Designing an antibody against a DUF4440 protein

The surface this antibody covers is a mostly helical face near the target's N-terminus, bordered by loops and short stretches of strand. The target is a DUF4440 domain-containing protein from Hyphomicrobiales, possibly one domain of it, and the binder is an antibody Fv. All structures and binding effects described here are computed, and none has been measured.

Target sequence: MSLNKPDIDMFFALETSLHRPEIRASREVVSDLIADEFIEFGKFGRVYNKQITVEALAGETAQASASLPYVSDFSVRPLSDRVVLVTYKSIRTSADCQNNDETLRSSIWKLMAGRWQMIFHQGTPVPNQ

Starting binder: VH: EVQLVESGGGLVQPGGSLRLSCAASGFDIGYYWMSWVRQAPGKGLEWVATIIPTSSITYYLDSVKGRFTISRDSSKNTLYLQMNSLRAEDTAVYYCAPLFIISFDYWGQGTLVTVSS VL: DIQMTQSPSSLSASVGDRVTITCKASQNISKYLAWYQQKPGKAPKTLIYLPISSTTGVPSRFSGSGSGTDFTLTISSLQPEDFATYFCLQDKSLPWTFGQGTKVEIK

Here is the predicted structure of the unmutated complex.
Amino acid sequence: MSLNKPDIDMFFALETSLHRPEIRASREVVSDLIADEFIEFGKFGRVYNKQITVEALAGETAQASASLPYVSDFSVRPLSDRVVLVTYKSIRTSADCQNNDETLRSSIWKLMAGRWQMIFHQGTPVPNQ
Amino acid sequence: EVQLVESGGGLVQPGGSLRLSCAASGFDIGYYWMSWVRQAPGKGLEWVATIIPTSSITYYLDSVKGRFTISRDSSKNTLYLQMNSLRAEDTAVYYCAPLFIISFDYWGQGTLVTVSS
Amino acid sequence: DIQMTQSPSSLSASVGDRVTITCKASQNISKYLAWYQQKPGKAPKTLIYLPISSTTGVPSRFSGSGSGTDFTLTISSLQPEDFATYFCLQDKSLPWTFGQGTKVEIK
């Protein structure tokens, strides 16, 4: 199955909405985007589930979310009619604008009960060059 | 086929009300940062209101807060802008669009609102 | 609120010219900037989202650059269909704000 432009744009909107402080601050919205069976392997080797993620994001300070990442190499690959793999690079620039922190990211989105939810996320840090 | 069609514009006196509609097909507006953007005749673009994906949380330009209400009806895949207490400075073409995406084909054609005595 | 200032407000150019439009933010917006093109009587179109991201479905003559507060849209060889008004938008912080626009006219 191939994806059309609206499908790719939809997964871009869904994935990057979780980067924005307006979404991250809302337990309700994050809970709607993340599946009950959600697992994340964080870039520093920590494992997160839905409950931990919802509470961690809701507890972030405004300063912590001021450095929004931007996205490159965004790719959407259908694994089935109801499962999509998203991959991209996220880039955060340090507060002094001297360093970039790059992370390779993957997510799996699944259509369940009439809505798309993230079931898996993994970050892999790119070593500094 | 992706399509957005705005309607509900027209001529209205100051203090009046209008409800704009944006009917969408080919995609589910509930997954997007659906927004209203306006353009006064001969002027630039101005963001007006946004409704967050998957929720009813909304944000507004300060000058329209308390007068305008953005909403969506998921069963009709339609975005609305209820405009009350209209002022001359609200005169503009109003566009419906999902923001933060790459594709241009999602902007509607716009609907003209004229607020004049 | 973050103000976006475009320069110039208008310019005249010939087909084949290299055109540069700048957008300056009143605060650091990292790379959270989009460029839109609008032809008379038409809705805006997105040209570039995230200024250093690759552009899909947009002619390669359009490129965006910048980070922080200073951003540039470049049209490497102006074509007849590129005569339009160009807007930047910051989406770092609400309220999201557009630049005033830059009108590119035929010389």
């Amino acid at each position: 199955m191939s994806l059309n432009k609206p499908d790719i744009d939809m997964f871009f909107a869904l994935e990057t909405s979780l980067h924005r402080p307006e979404i991250r601050a809302s337990r309700e919205v994050v809970s709607d985007l993340i599946a009950d069976e959600f697992i994340e392997f964080g870039k520093f080797g920590r494992v997160y589930n839905k409950q931990i993620t919802v509470e961690a994001l809701a507890g972030e300070t405004a300063q912590a979310s001021a450095s929004l990442p931007y996205v490159s190499d965004f790719s959407v690959r259908p694994l089935s009619d109801r499962v999509v793999l998203v991959t991209y690079k996220s880039i955060r620039t340090s507060a002094d604008c001297q360093n970039n922190d790059e992370t390779l990211r993957s997510s799996i989105w699944k259509l369940m009960a009439g809505r798309w939810q993230m079931i898996f996320h993994q970050g892999t840090p790119v070593p500094n060059q | 086929e992706v399509q957005l069609v705005e309607s509900g514009g027209g001529l209205v006196q100051p203090g009046g009300s209008l409800r704009l509609s944006c009917a969408a097909s080919g995609f589910d507006i509930g997954y997007y940062w659906m927004s209203w953007v306006r353009q006064a005749p001969g002027k630039g673009l101005e963001w007006v209101a946004t409704i967050i994906p998957t929720s009813s949380i909304t944000y507004y330009l300060d000058s329209v807060k308390g007068r305008f209400t953005i909403s969506r009806d998921s069963s009709k895949n339609t975005l609305y802008l209820q405009m009350n207490s209209l002022r001359a400075e609200d005169t503009a073409v109003y566009y419906c669009a999902p923001l933060f995406i790459i594709s241009f084909d999602y902007w509607g054609q716009g609907t003209l609102v004229t607020v004049s005595s | 609120d973050i103000q976006m200032t475009q320069s110039p407000s208008s310019l005249s150019a010939s087909v084949g010219d290299r055109v540069t439009i700048t957008c300056k933010a009143s605060q650091n917006i990292s790379k959270y900037l989009a460029w839109y093109q609008q032809k008379p009587g038409k809705a805006p179109k997105t040209l570039i989202y995230l200024p250093i991201s690759s552009t899909t479905g947009v002619p390669s003559r359009f490129s965006g650059s910048g980070s922080g507060t200073d951003f540039t849209l470049t049209i490497s060889s102006l074509q007849p269909e590129d005569f339009a008004t160009y807007f930047c938008l910051q989406d770092k912080s609400l309220p999201w704000t557009f630049g005033q626009g830059t009108k590119v006219e035929i010389k």

Binder residues carry the prefix H: (heavy chain) or L: (light chain), and target residues have none. Numbering is sequential along each chain, not by an antibody scheme. Each step is compared with the parent sequence, the best design up to that point.

Step 1. L:K92, in CDR-L3, hydrogen-bonds to the backbone of A66 and lies against L68. What does L:K92->Y do? Result: The variant ranks better and becomes the parent sequence. Tyrosine keeps both contacts and adds a hydrogen bond to the L68 backbone, while L:Y32 gains contact with R20. A ring probably suits the leucine surface better than a flexible, charged chain.

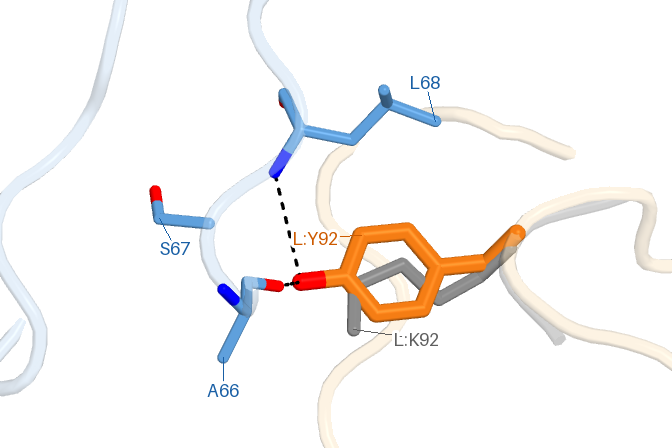
L:K92->Y beside A66, S67 and L68, with the old side chain gray, the new one orange and target residues blue. These views use one predicted model apiece and draw its polar contacts as dashes; some don't hold up in repeat predictions, and the text doesn't count them.

Step 2. H:W33, in CDR-H1, hydrogen-bonds to S17 and rests on R20 and I23, while H:S103, in CDR-H3, hydrogen-bonds to D9. How do H:W33->N and H:S103->N fare together? Result: The pair is predicted to bind far worse and is dropped. No reliable pose emerges. Asparagine cannot cover the area an indole does, a plausible cause, though either substitution could be responsible.

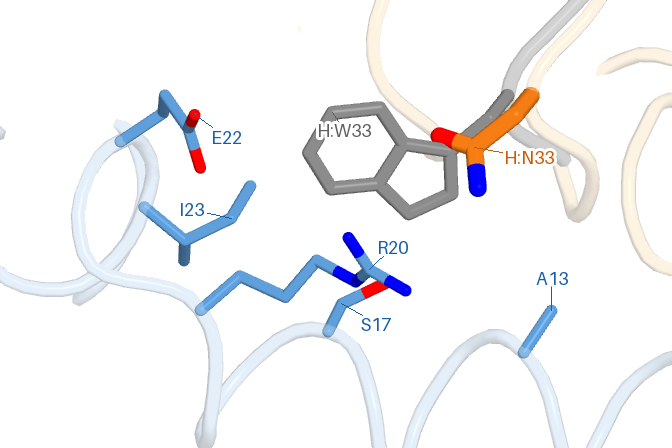
H:W33->N laid onto the parent's pose, with A13, S17, R20, E22 and I23.

Step 3. H:Y32, in CDR-H1, contacts D9 and M10 and hydrogen-bonds to the P6 and M10 backbones. L:Y32, in CDR-L1, touches R20, L68, P69 and Y70 and bonds to the P69 backbone. What follows from H:Y32->G with L:Y32->M? Result: This design ranks far worse and is discarded. Its placement on the target is uncertain. Removing two well-connected rings probably costs too much packing, but their shares cannot be separated.

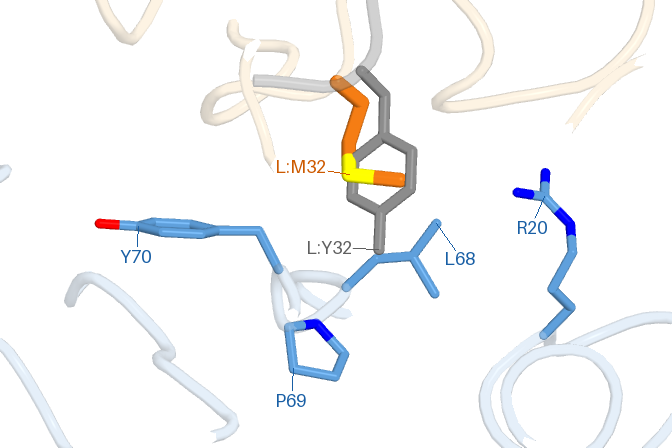
L:Y32->M with R20, L68, P69 and Y70.

Step 4. H:G26, in CDR-H1, only grazes P6, and H:I101, in CDR-H3, sits against D9. What happens with H:G26->H and H:I101->L? Result: Both are predicted to be tolerated, leaving the rank about level, so the parent sequence stays. Histidine still just brushes P6, and leucine, the same size as isoleucine, keeps the D9 contact.

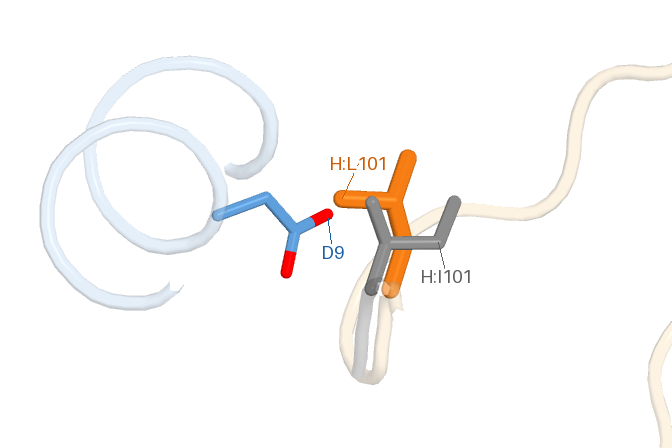
H:I101->L beside D9.

Step 5. What about H:G26->T and H:I101->V, at those same positions near P6 and D9? Result: The combination is predicted to diminish binding and is not kept. Threonine makes no lasting contact, valine still meets D9, and L:Y92 picks up S67. These contacts do not explain the decline.

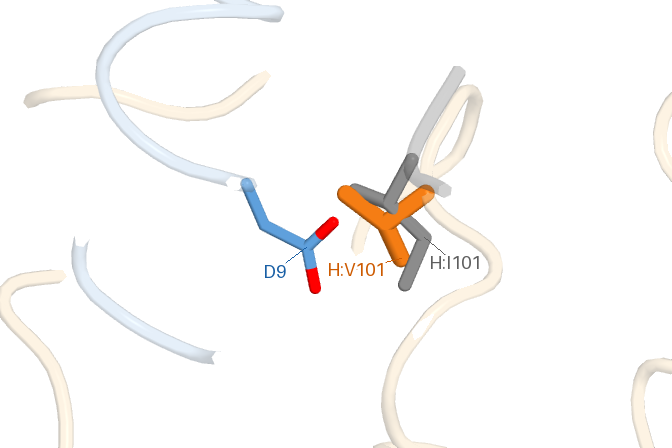
H:I101->V beside D9.

Step 6. H:Y32 still bonds to the P6 and M10 backbones, while L:D91, in CDR-L3, holds R20 through a salt bridge and a backbone hydrogen bond. What is the effect of H:Y32->F with L:D91->S? Result: The design is predicted to bind far better, and both substitutions carry forward. Phenylalanine stays on D9 and M10 without the hydrogen bonds, and serine keeps only the backbone bond to R20. L:I52 gains F74, and L:Y32 loses R20. Polar groups must shed water to enter an interface, and the lost bonds may not have repaid that cost. This step alone cannot divide the credit.

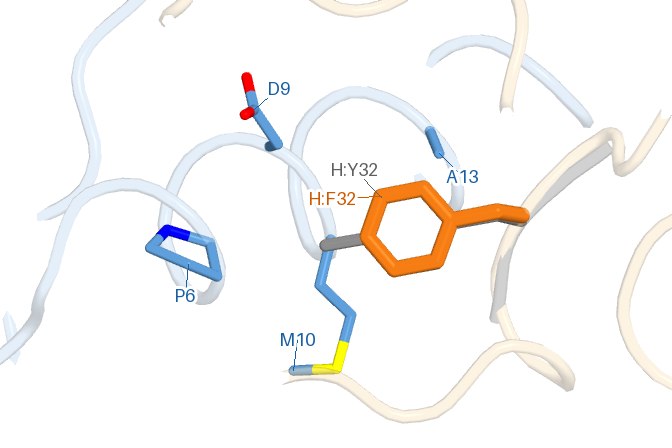
H:Y32->F with P6, D9, M10 and A13.

Step 7. H:W33 spans S17, R20 and I23, and L:P51, in CDR-L2, forms a main-chain hydrogen bond with V71. Where do H:W33->G and L:P51->L lead? Result: The variant ranks worse and is set aside. The binder adopts a different pose, with glycine barely reaching E22 and leucine skimming K5 and D9. Losing the indole may have unseated it, although the proline substitution could contribute.

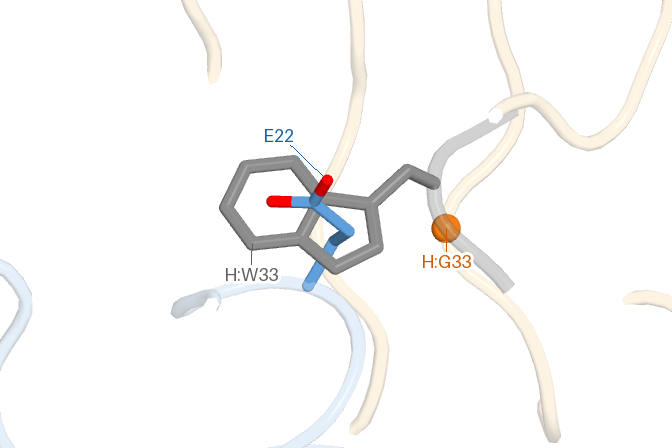
H:W33->G near E22, with the parent binder laid onto the variant's pose.

Step 8. H:F104, in CDR-H3, leans on K5, and L:P51 retains its bond to V71. How does H:F104->S with L:P51->A compare? Result: The pair is predicted to be advantageous and joins the parent sequence. Neither new residue holds a steady contact. H:F100 shifts from R20 to T16, L:L50 replaces L:Y49 against F12, and L:I52 leaves F74. Smaller side chains may let the loops settle against the helix, but neither substitution is tested alone.

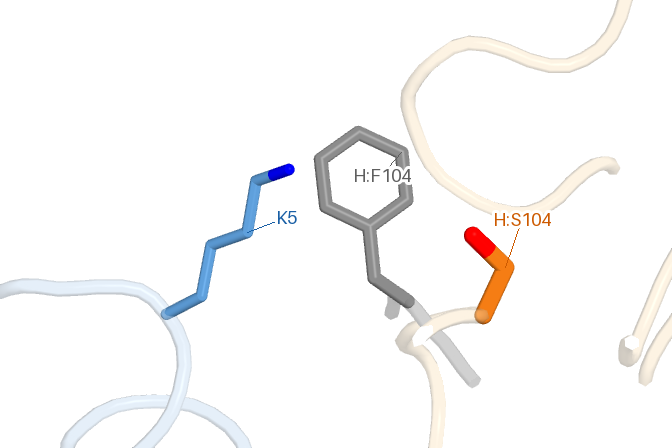
H:F104->S near K5.

Step 9. H:W33 still bonds to S17 and covers R20 and I23. What does H:W33->L do by itself? Result: It is predicted to be severely damaging, and tryptophan stays. Leucine hardly reaches R20. H:I52 and H:I57 gain V29, but H:F100 loses T16 and L:Y92 loses a backbone bond to R20. Hydrophobicity alone seems insufficient: the site apparently needs the indole's breadth, its hydrogen bond, or both, which also fits steps 2 and 7.

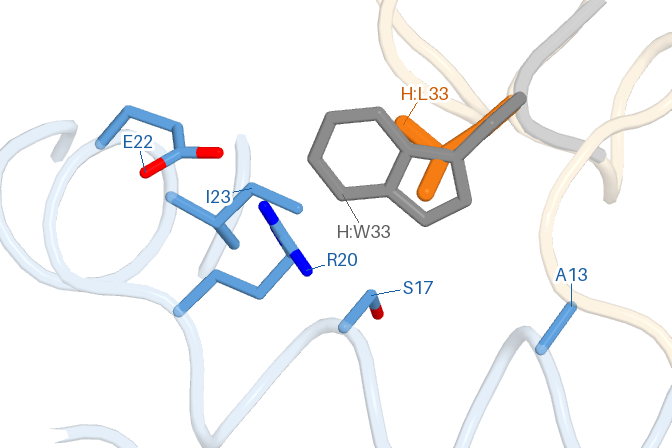
H:W33->L with A13, S17, R20, E22 and I23.

Step 10. H:Y59, in CDR-H2, lies against E22. What comes of H:Y59->R? Result: The rank is about the same, and the substitution is not adopted. Arginine scarcely touches E22 and forms no salt bridge. H:I52 gains E22, H:S55 gains V29, and H:W33 loses I23. An opposite charge nearby evidently does not guarantee a useful pairing.

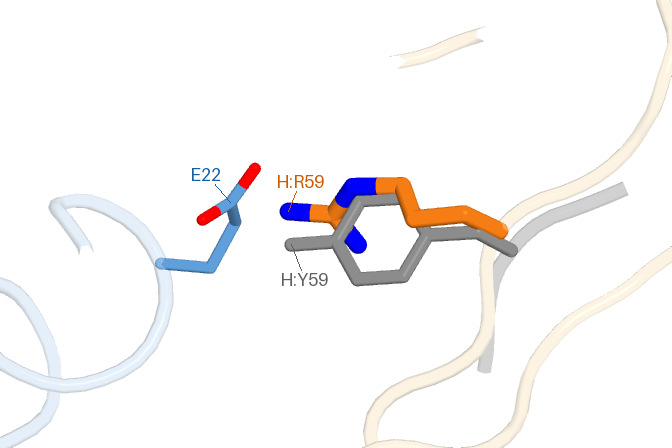
H:Y59->R near E22.

Step 11. L:L50, in CDR-L2, rests on F12. How does L:L50->Y perform? Result: It is predicted to bind about as well, so leucine remains. Tyrosine keeps F12, reaches Y70 and V71, and hydrogen-bonds to the V71 backbone. The extra contacts bring no clear gain, perhaps because accommodating a larger, more polar group offsets them.

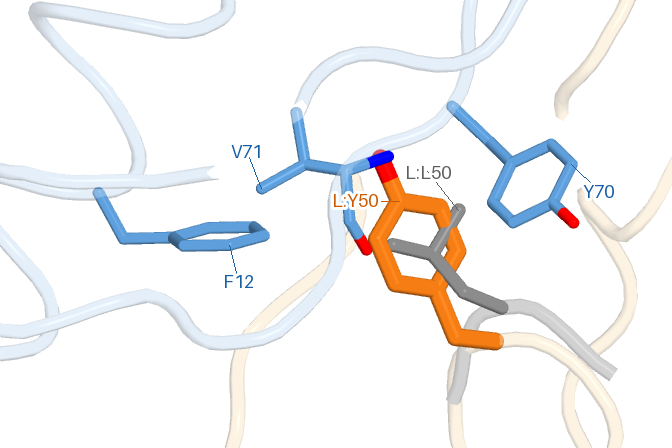
L:L50->Y with F12, Y70 and V71.

Step 12. H:F32 sits on D9 and M10. What if H:F32->Y restores the original hydroxyl? Result: The reversal ranks worse, and phenylalanine is retained. The bonds to the P6 and M10 backbones return, and CDR-H3 gains contacts with K5, D9 and F74. Since this substitution stands alone, it suggests that the hydroxyl costs more to bury than it earns, and that removing it contributed to the gain in step 6.

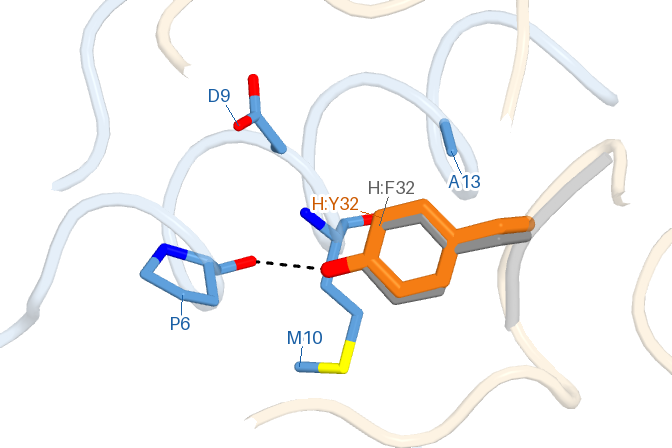
H:F32->Y with P6, D9, M10 and A13.

Step 13. H:Y31, in CDR-H1, nestles against M10, L14 and W116 and hydrogen-bonds to the W116 backbone. What is the consequence of H:Y31->D? Result: It is predicted to diminish binding sharply and is rejected. Aspartate touches only M10, and several contacts shift elsewhere. A short, charged side chain is probably a poor match for this hydrophobic patch.

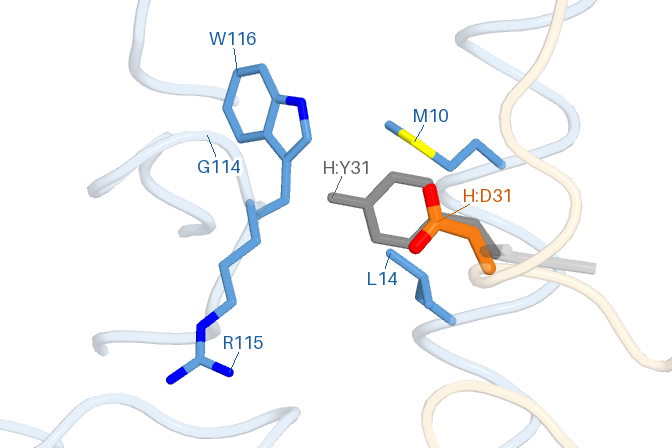
H:Y31->D with M10, L14, G114, R115 and W116.

Step 14. With H:Y31 on that patch and H:W33 on S17, R20 and I23, how do H:Y31->W and H:W33->L behave together? Result: They rank far worse, and neither is kept. The model finds no dependable pose. H:W33->L was already strongly unfavorable alone, so this says little about tryptophan at position 31, except that it offers no rescue.

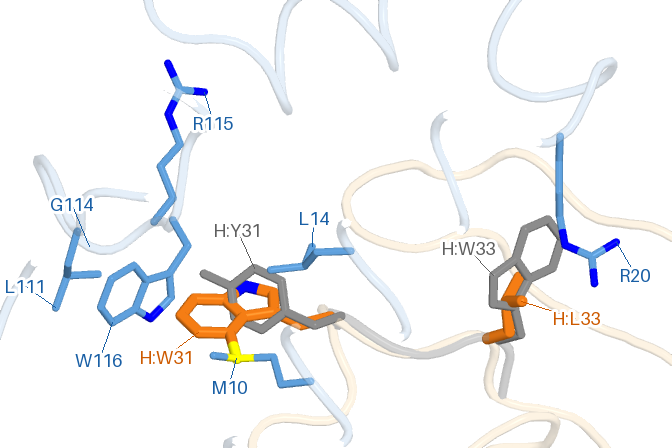
H:Y31->W and H:W33->L with M10, L14, R20, L111, G114, R115 and W116.

Step 15. H:T54, in CDR-H2, touches L33. What does H:T54->G change? Result: It is predicted to be tolerated, with no real gain, and threonine stays. Glycine only skims V29 and D32. H:F32 gains A13, H:I52 gains E22, and H:Y31 no longer packs against W116. The L33 contact appears dispensable.

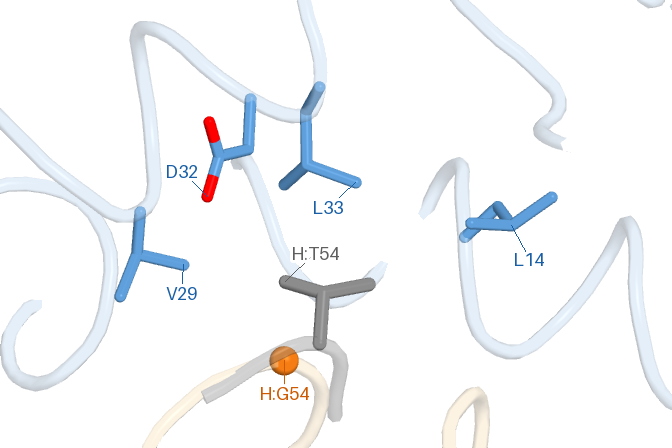
H:T54->G with L14, V29, D32 and L33.

Step 16. L:Y92 now lies against L68 and makes a backbone hydrogen bond to R20. What about L:Y92->L? Result: It ranks about level with the parent sequence, which is unchanged. Leucine preserves both interactions, with some reshuffling elsewhere. Together with step 1, this suggests that uncharged bulk beside L68 matters more than the ring itself.

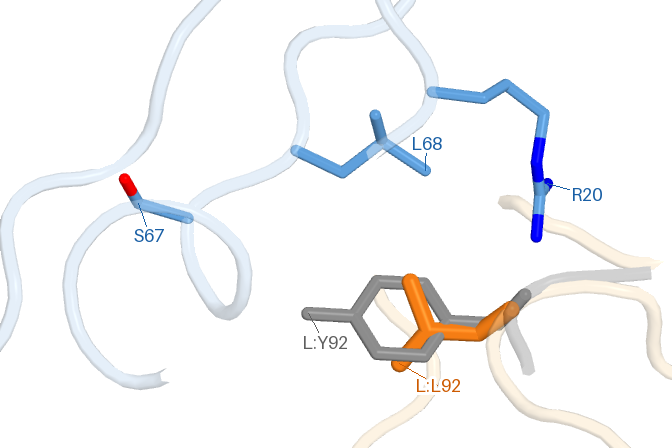
L:Y92->L with R20, S67 and L68.

The best design is the one from step 8, carrying H:Y32->F, H:F104->S, L:P51->A, L:D91->S and L:K92->Y. It ranks far better than the start, and its predicted interface is confident.

Final binder: VH: EVQLVESGGGLVQPGGSLRLSCAASGFDIGYFWMSWVRQAPGKGLEWVATIIPTSSITYYLDSVKGRFTISRDSSKNTLYLQMNSLRAEDTAVYYCAPLFIISSDYWGQGTLVTVSS VL: DIQMTQSPSSLSASVGDRVTITCKASQNISKYLAWYQQKPGKAPKTLIYLAISSTTGVPSRFSGSGSGTDFTLTISSLQPEDFATYFCLQSYSLPWTFGQGTKVEIK

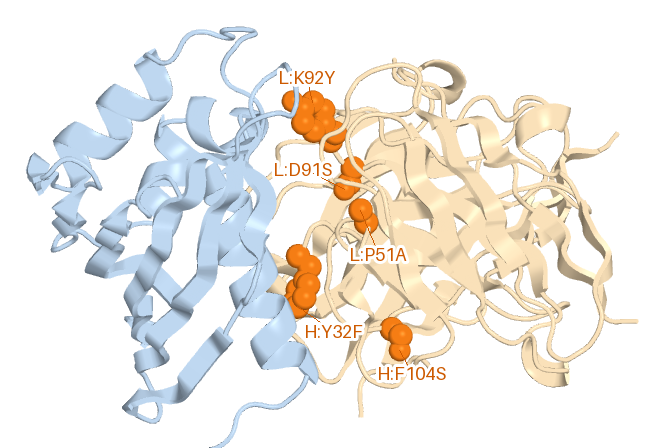
The final complex, with the target pale blue, the binder pale orange and side chains that differ from the start as orange spheres.

On this target, the predictions favor three neighboring aromatics in CDR-H1: tyrosine at H:31 on M10, L14 and W116, phenylalanine at H:32 on D9 and M10, and tryptophan at H:33 across S17, R20 and I23. They also favor tyrosine or leucine at L:92 against L68. In the final model, CDR-H3 hydrogen-bonds to D9 and covers F12 and T16, while L:Y32 holds L68, P69 and Y70. Serine at L:91 and small residues at H:104 and L:51 are supported only as parts of paired substitutions, and H:54, H:59 and L:50 have some latitude.

The predictions argue against shrinking H:W33, putting aspartate at H:31 or restoring the hydroxyl at H:32. Overall, they favor well-fitted nonpolar surfaces over extra hydrogen bonds or charges.